The target is 2-amino-4-hydroxy-6-hydroxymethyldihydropteridine pyrophosphokinase from Burkholderiales.

Target sequence: MSVRAYIGLGANLGDGPATLRAVLAEISALPGVRRCEASPFYRSAPVEASGPDFTNAAAALDTTLTPLELLDALLDLERSHGRQRPYKNAPRTLDLDLLIYGDLVMDTPRLVLPHPRLHERAFVLYPLRDIAPTLRFAQGAYCDLLRALDDQAIERL

Starting minibinder sequence: QFIFFPNGAIAVIKDDGNFVVYNDEASKIVVKLYLRLRRRARREGREPTREQRERLFRLFLRLRREAAQ

The two are predicted to dock like this:
């Protein structure tokens, strides 16, 4: 049986859109992923880090992978795209976040679902709304959450 | 709009701006043909034409329809 999972994607080094397109093609090829649909891309300003703007998107997957198997696959993809943190504040090439896995609520050292900060990030909520406008969150509806985040610069590409 | 990926995937951009990434038998067949066409074109110092790419995309759509029957 497949489960609908939601992924956040971000890239801020090199050609961000090209990176995200390549990553989405790789995600679609993962064993156990049956469907991959992605939002349009967005450009956002870094919130806490200096550096170039991010390219962001969200993706909806139909998957037979377990939450931890999916997490491990995402971590492997980050590594293959040069996610290196040899020192504090090292630049990142690709961020992949598991946001939601069906109706599962999970709070473990390796994985917290739904992602604990998704409701605080415009660069997650805008693209997520594009692919999953009917999702409900404990913290509120999209419109209320996004109104509270109007100081986070973001634009649809 | 559409994008061919070397790994066998094809992305199709929908009217609402969302896009679906296909990586099935039809997409793999068509991407293989595209890569062969691209290698030939690049030996001649060029890229595949827009018309050539569109013909391959129409083939992808046809193969997907046939597989659903």
């Amino acid at each position: 049986m497949s489960v609908r999972a939601y992924i956040g994607l971000g890239a801020n080094l090199g050609d961000g859109p090209a990176t995200l397109r390549a990553v989405l093609a790789e995600i679609s090829a993962l064993p156990g992923v049956r469907r991959c649909e992605a939002s349009p891309f967005y450009r956002s300003a870094p919130v806490e880090a200096s550096g170039p703007d991010f390219t962001n998107a969200a993706a909806a997957l139909d998957t037979t992978l377990t939450p931890l198997e999916l997490l491990d696959a995402l971590l492997d993809l980050e590594r293959s795209h040069g996610r290196q943190r040899p020192y504090k504040n090292a630049p990142r090439t690709l961020d992949l976040d598991l946001l939601i896995y069906g109706d599962l609520v999970m709070d473990t050292p390796r994985l917290v679902l739904p992602h604990p900060r998704l409701h605080e990030r415009a660069f997650v909520l805008y693209p997520l709304r594009d692919i999953a406008p009917t999702l409900r969150f404990a913290q509120g509806a999209y419109c209320d959450l996004l109104r509270a985040l109007d100081d986070q610069a973001i634009e649809r590409l | 709009q559409f994008i061919f990926f070397p790994n066998g995937a094809i992305a199709v951009i929908k009217d609402d701006g969302n896009f679906v990434v296909y990586n099935d038998e039809a997409s793999k067949i068509v991407v293989k043909l595209y890569l062969r066409l691209r290698r030939r074109a690049r030996r001649e110092g060029r890229e595949p034409t827009r018309e050539q790419r569109e013909r391959l995309f129409r083939l992808f759509l046809r193969l997907r329809r046939e597989a659903a029957q």

Every structure and ranking here comes from a computational prediction of the interface, not from measurement.

## Round 1: A9L

Binder A9, on the second strand, rests against A25 in a target helix. With A9L the design ranks worse than the start. The variant has no reliable placement on the target, so its contacts are unknown, but leucine may need more room than the helix leaves.

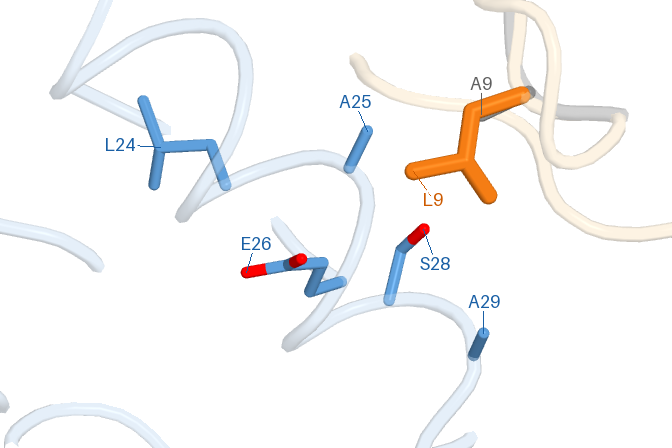
A9L overlaid on the earlier pose, with the old side chain gray, the new one orange, and target residues including A25, S28 and A29 blue. Only one of the repeated predictions is pictured each time, with dashes for its possible hydrogen bonds; some don't hold up in repeat predictions, and the text doesn't count them.

## Round 2: G17E

G17E adds an acidic side chain to the binder's third strand, where glycine just grazes target S39, P40 and R156. It ranks far worse, and the predicted pose is uncertain. Crowding or repulsion from nearby target D130 could be responsible.

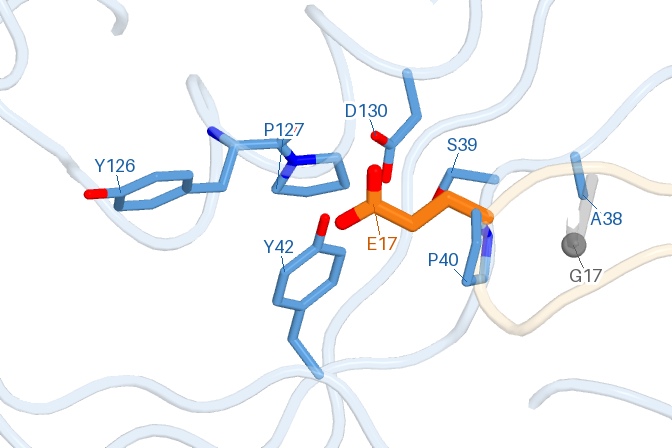
G17E laid onto the earlier pose, near target S39, P40 and D130.

## Round 3: A9I

A9I replaces the binder's methyl group against target A25 with a larger, branched side chain. The result ranks far worse than the start. No dependable pose emerges, though bulk close to the backbone plausibly holds the strand away from the helix.

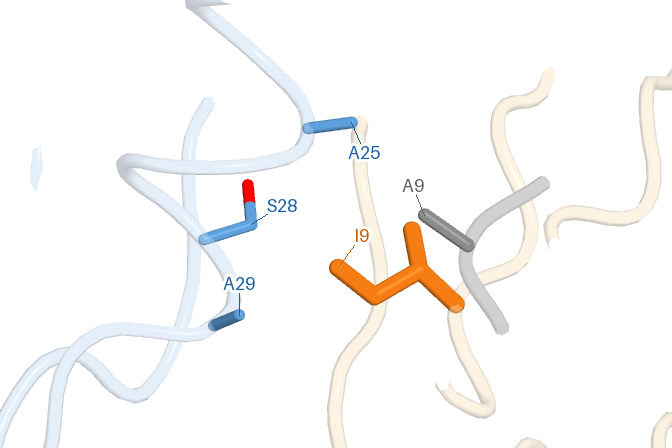
A9I beside target A25, S28 and A29.

## Round 4: N18E

On the third strand, binder N18 hydrogen bonds to the backbone of target D130. N18E ranks far worse and leaves the complex poorly defined. Glutamate cannot donate a hydrogen bond as asparagine does, and its charge is probably unwelcome near target E37 and D130.

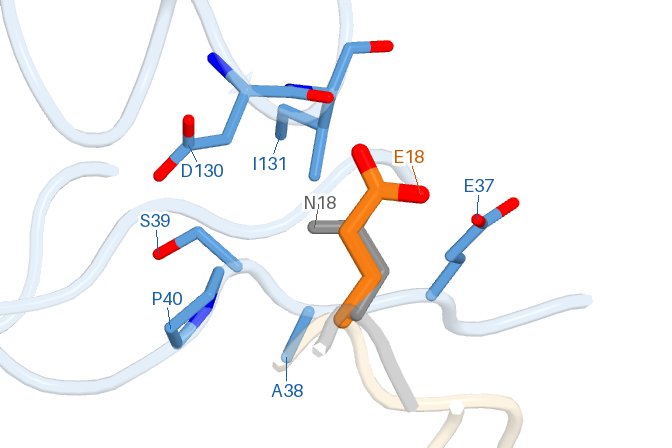
N18E superimposed on the earlier pose, with target E37, P40, D130 and I131.

## Round 5: A9V

A9V makes a more modest enlargement of the binder alanine that touches target A25. This ranks far worse, without a trustworthy pose. Valine branches next to the backbone as isoleucine does, and even that much width appears to exceed the available space.

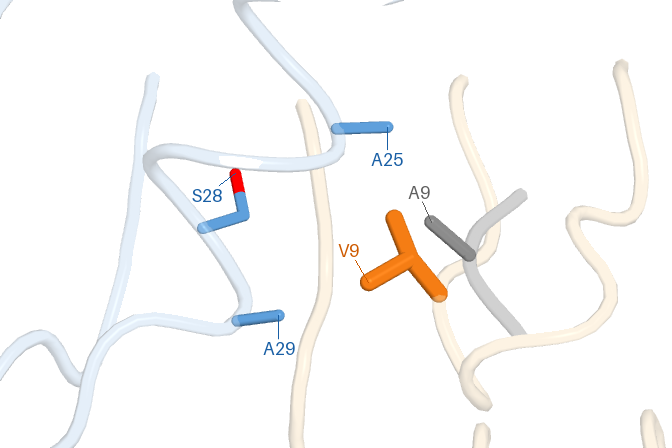
A9V facing target A25, S28 and A29.

## Round 6: K14R

Binder K14, on the second strand, forms a salt bridge with target E37, and K14R keeps its positive charge. The variant ranks worse and cannot be placed with confidence. Charge alone seems insufficient, and the broader arginine tip may fit poorly near target R35.

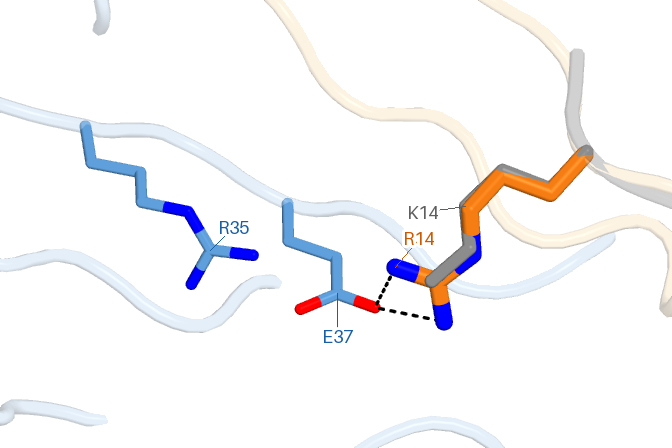
K14R with target R35 and E37.

## Round 7: K14E

K14E reverses the charge on the binder's side of that salt bridge to target E37. It ranks far worse, so the start remains the best design so far. The pose is unresolved, but trading attraction for repulsion between two acids is a likely cause.

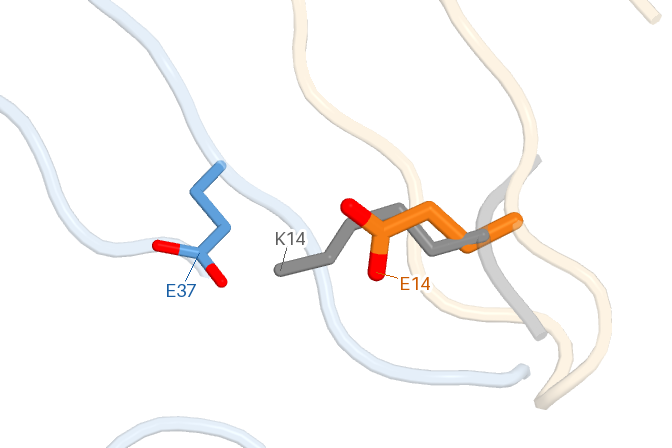
K14E next to target E37.

## Round 8: N18R

N18R puts a long, positive side chain in place of the binder asparagine that bonds to the backbone of target D130. The design ranks better, and the mutation is carried forward. R18 forms a salt bridge with target E37 and lies against target P40 and I131. Arginine probably suits this mixed surface because its stem can pack while its tip meets a polar partner.

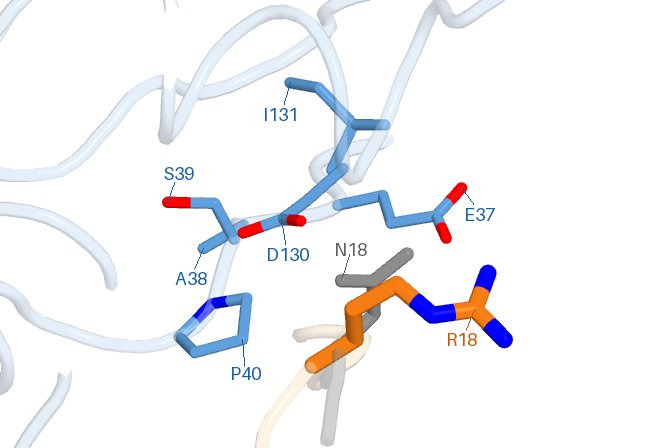
N18R among target E37, P40, D130 and I131.

## Round 9: R18L

R18L substitutes a purely nonpolar side chain for the binder arginine contacting target E37, P40 and I131. Against the best design so far it ranks far worse. There is no reliable pose to inspect, but leucine can form neither a salt bridge nor a side-chain hydrogen bond, suggesting that packing alone is not enough here.

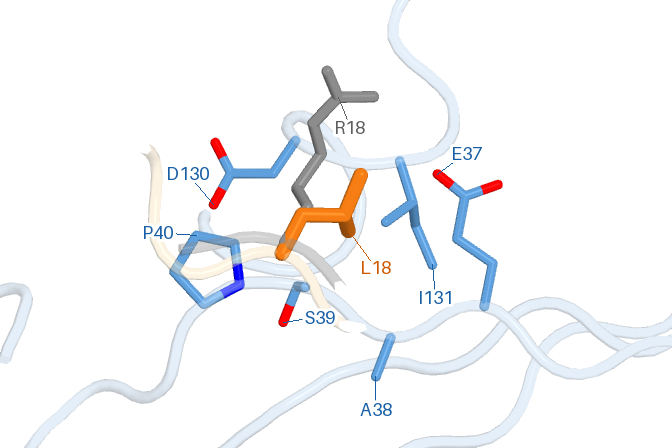
R18L overlaid on the earlier pose, near target E37, P40 and I131.

## Round 10: V21N

Binder V21, on the third strand, sits against target S28 and C36 and shares a backbone hydrogen bond with C36. V21N ranks far worse, with no settled placement. Asparagine is more polar and less inclined to form a strand, so it may undermine both the packing and the backbone pairing.

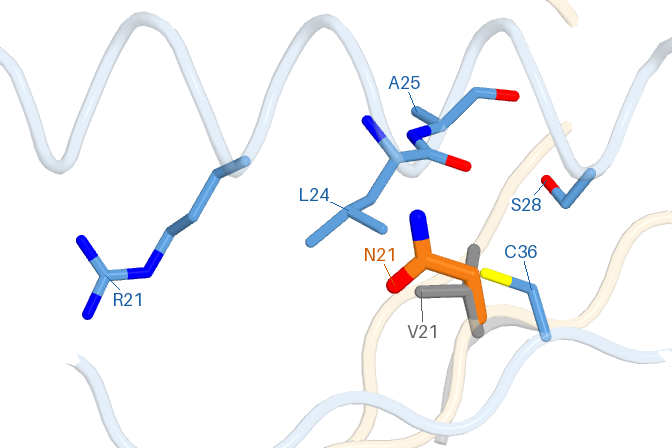
V21N with target L24, A25, S28 and C36.

## Round 11: I3A

I3A shortens a residue on the binder's first strand that only brushes target R21. The variant ranks far worse and its pose is uncertain. So light a contact does not explain the size of the drop, although a longer side chain may help support the binder's own sheet.

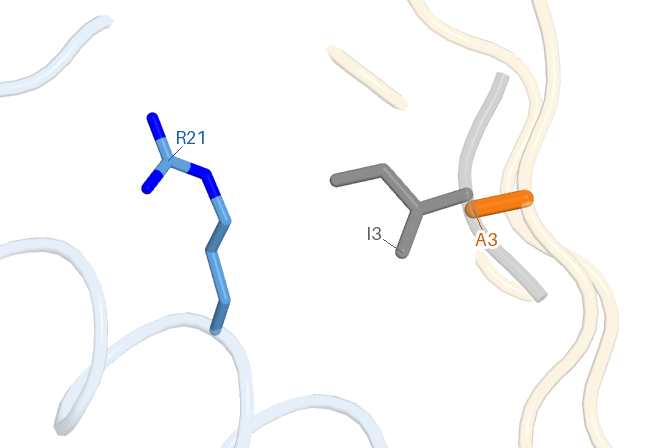
I3A opposite target R21.

## Round 12: I3E

I3E places an acid at the same binder position, where isoleucine scarcely reaches target R21. This ranks better and joins N18R in the best design so far. E3 makes a salt bridge with R21, probably turning a marginal contact into a useful one. Elsewhere, binder N7 gains packing against target A25, while binder N23 gains a hydrogen bond to target S28 and loses touch with target A29.

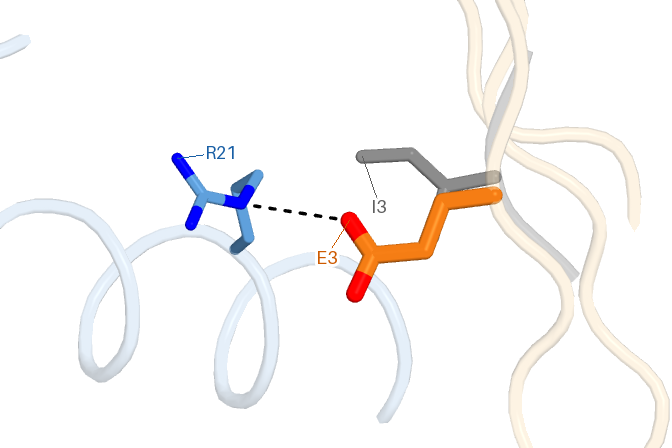
I3E alongside target R21.

## Round 13: A9E

A9E brings both length and charge to the binder's contact with target A25. It ranks far worse, and the prediction gives no dependable arrangement. Polar and nonpolar replacements alike fall behind alanine, which points to size as the main constraint.

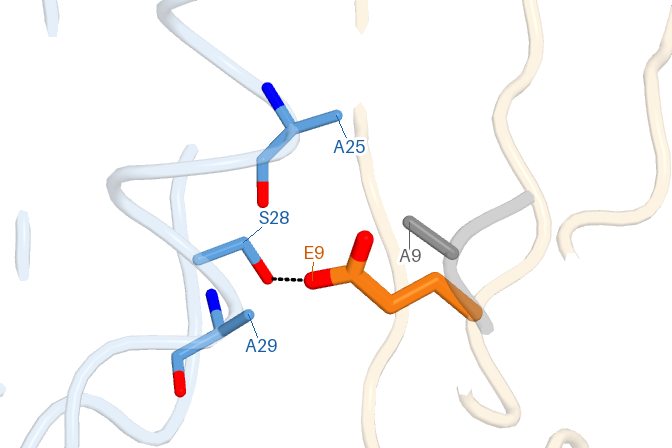
A9E near target A25, S28 and A29.

## Round 14: F5D

Binder F5, on the first strand, covers R21, A22 and A25 of the target helix. With F5D the design ranks worse. D5 keeps no consistent target contact, binder N7 loses its hydrogen bond and packing with target A25, and binder R18 leaves target P40. Binder K14 and R18 pick up salt bridges to target E37, though K14 also approaches the like charge of target R35. Losing the ring probably loosens the hold on the helix.

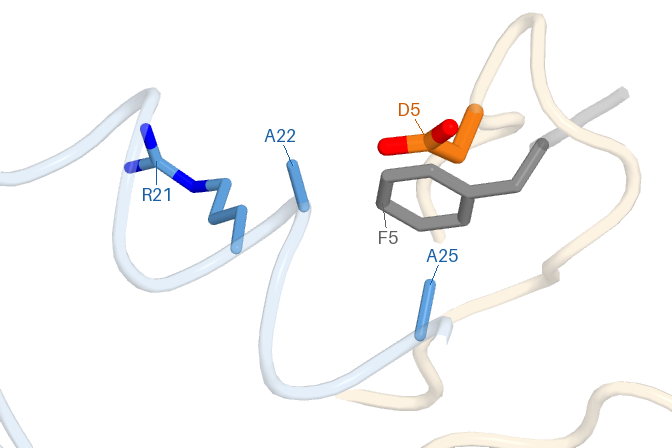
F5D across from target R21, A22 and A25.

## Round 15: F19I

Binder F19, on the third strand, touches target L24, A38 and F41 and pairs its backbone with that of A38. F19I ranks far better and is kept along with I3E+N18R. I19 retains the backbone hydrogen bond and packs against F41 alone. The salt bridge from binder R18 to target E37, which comes and goes between predictions, is regained, and binder N7 loses its packing on target A25. A smaller, strand-favoring residue may let the paired strands settle more comfortably, though the contacts alone do not explain so large a gain.

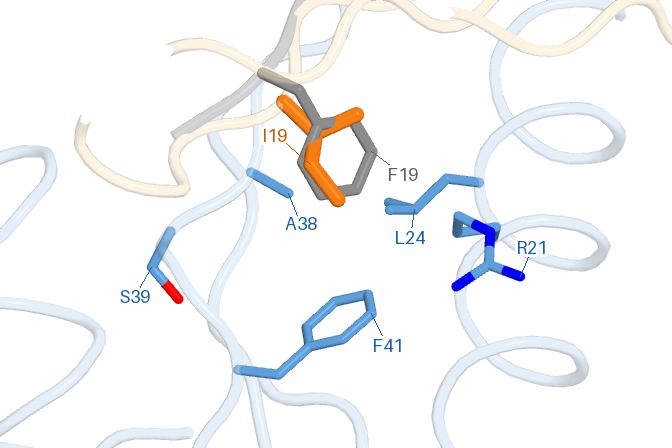
F19I with target L24, A38 and F41.

## Round 16: R18Y

R18Y exchanges the binder arginine that bridges to target E37 and rests on target P40 for a polar aromatic residue. The two designs rank about the same, and R18 stays. Y18 lies against target P40, D130 and I131 and hydrogen bonds to the D130 backbone, while binder I13 gains contact with target R21. This alternative mix of packing and polar contact seems to make up for the salt bridge.

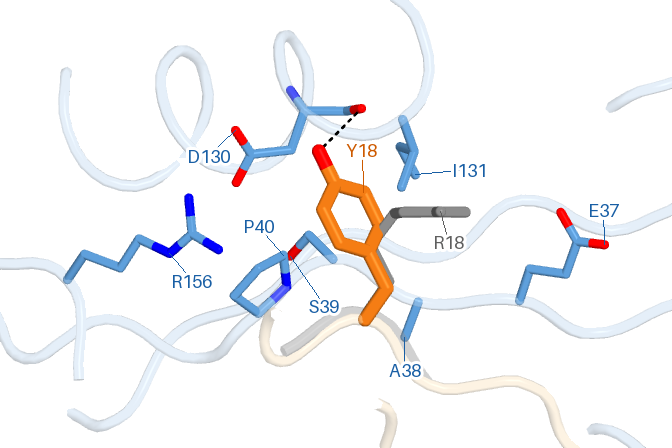
R18Y among target E37, P40, D130 and I131.

## Round 17: F5H

F5H puts a smaller, more polar ring where binder F5 spans target R21, A22 and A25. It ranks worse than the best design so far. H5 reaches only A25, and together with the aspartate result this suggests that the helix face prefers a broad, nonpolar partner.

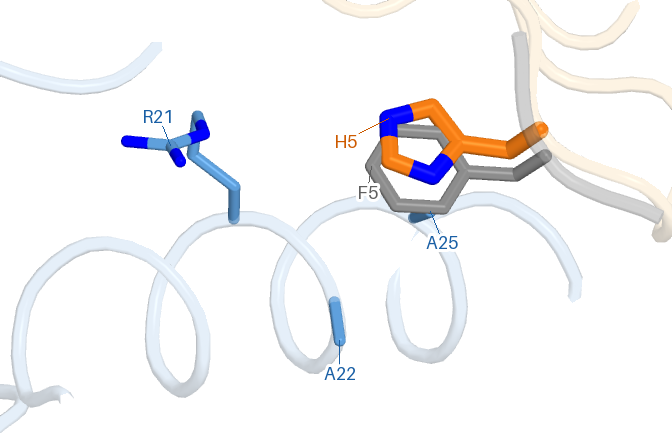
F5H beside target R21, A22 and A25.

## Round 18: E44A

E44A removes a charge from the binder's first helix, at a residue with no sustained target contact. The ranking is essentially unchanged, and the mutation is not kept. A44 makes no steady contact either, as expected for a position away from the interface.

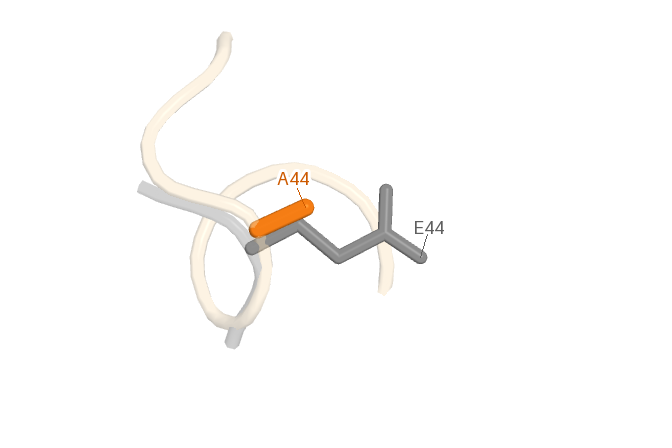
E44A, with no target residue close enough to be drawn.

## Round 19: N7W

N7W introduces a large ring into a binder loop, where asparagine hydrogen bonds to the backbone of target A25. The variant ranks far worse. W7 keeps that bond and packs against target A25 and E26, and binder V21 also gains contact with A25. However, binder R18 loses its salt bridge to target E37, and the hydrogen bond from binder N23 shifts from the side chain of target S28 to its backbone. The ring may gain local contact at the cost of displacing the rest of the binder.

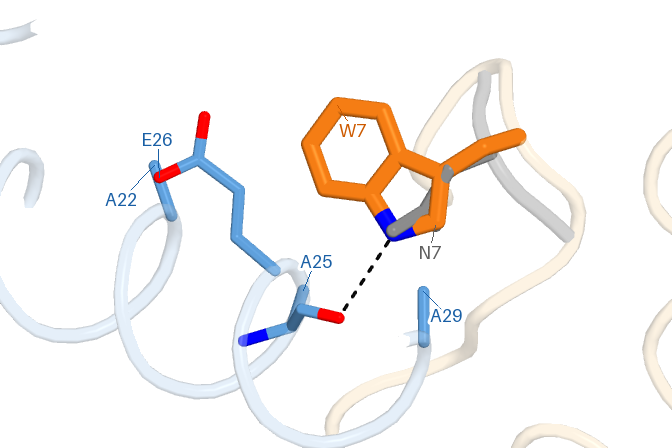
N7W with target A22, A25, E26 and A29.

## The best design overall

The best design is the one from round 15, I3E+N18R+F19I. It ranks far better than the start, and its interface is predicted with confidence.

Final sequence: QFEFFPNGAIAVIKDDGRIVVYNDEASKIVVKLYLRLRRRARREGREPTREQRERLFRLFLRLRREAAQ

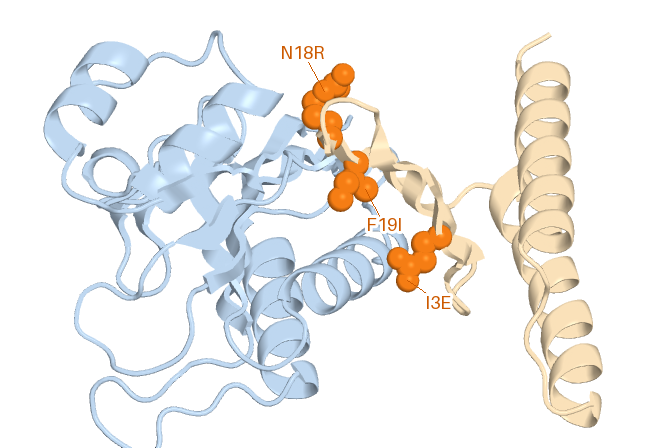
The whole final complex, with the target pale blue, the binder pale orange and the side chains of I3E+N18R+F19I as orange spheres.

## What this target wants

The predictions favor a binder strand that pairs with the target backbone at C36 and A38, using branched nonpolar residues at binder positions 19 and 21. Isoleucine at 19, against target F41, ranks far better than phenylalanine. Valine at 21 meets target L24, S28 and C36, and asparagine is a poor substitute. Binder position 18 does best with a side chain that both packs on target P40 and makes a polar contact, as arginine and tyrosine do.

Along the target helix, the favored binder has glutamate at 3 to pair with target R21, phenylalanine at 5 to cover target R21, A22 and A25, and the compact N7 and A9 beside target A25. Binder D16, V20 and N23 also contact target R156, E37 and S28 respectively, but their preferences are untested.

The predictions disfavor enlarging binder A9, placing tryptophan at 7, trimming position 3 to alanine, and using smaller polar residues at 5. They also count against leucine at 18 and glutamate at 14, 17 or 18, near the acidic target residues E37 and D130. Lysine is preferred to arginine at binder position 14, even though its salt bridge is absent from the final predicted interface.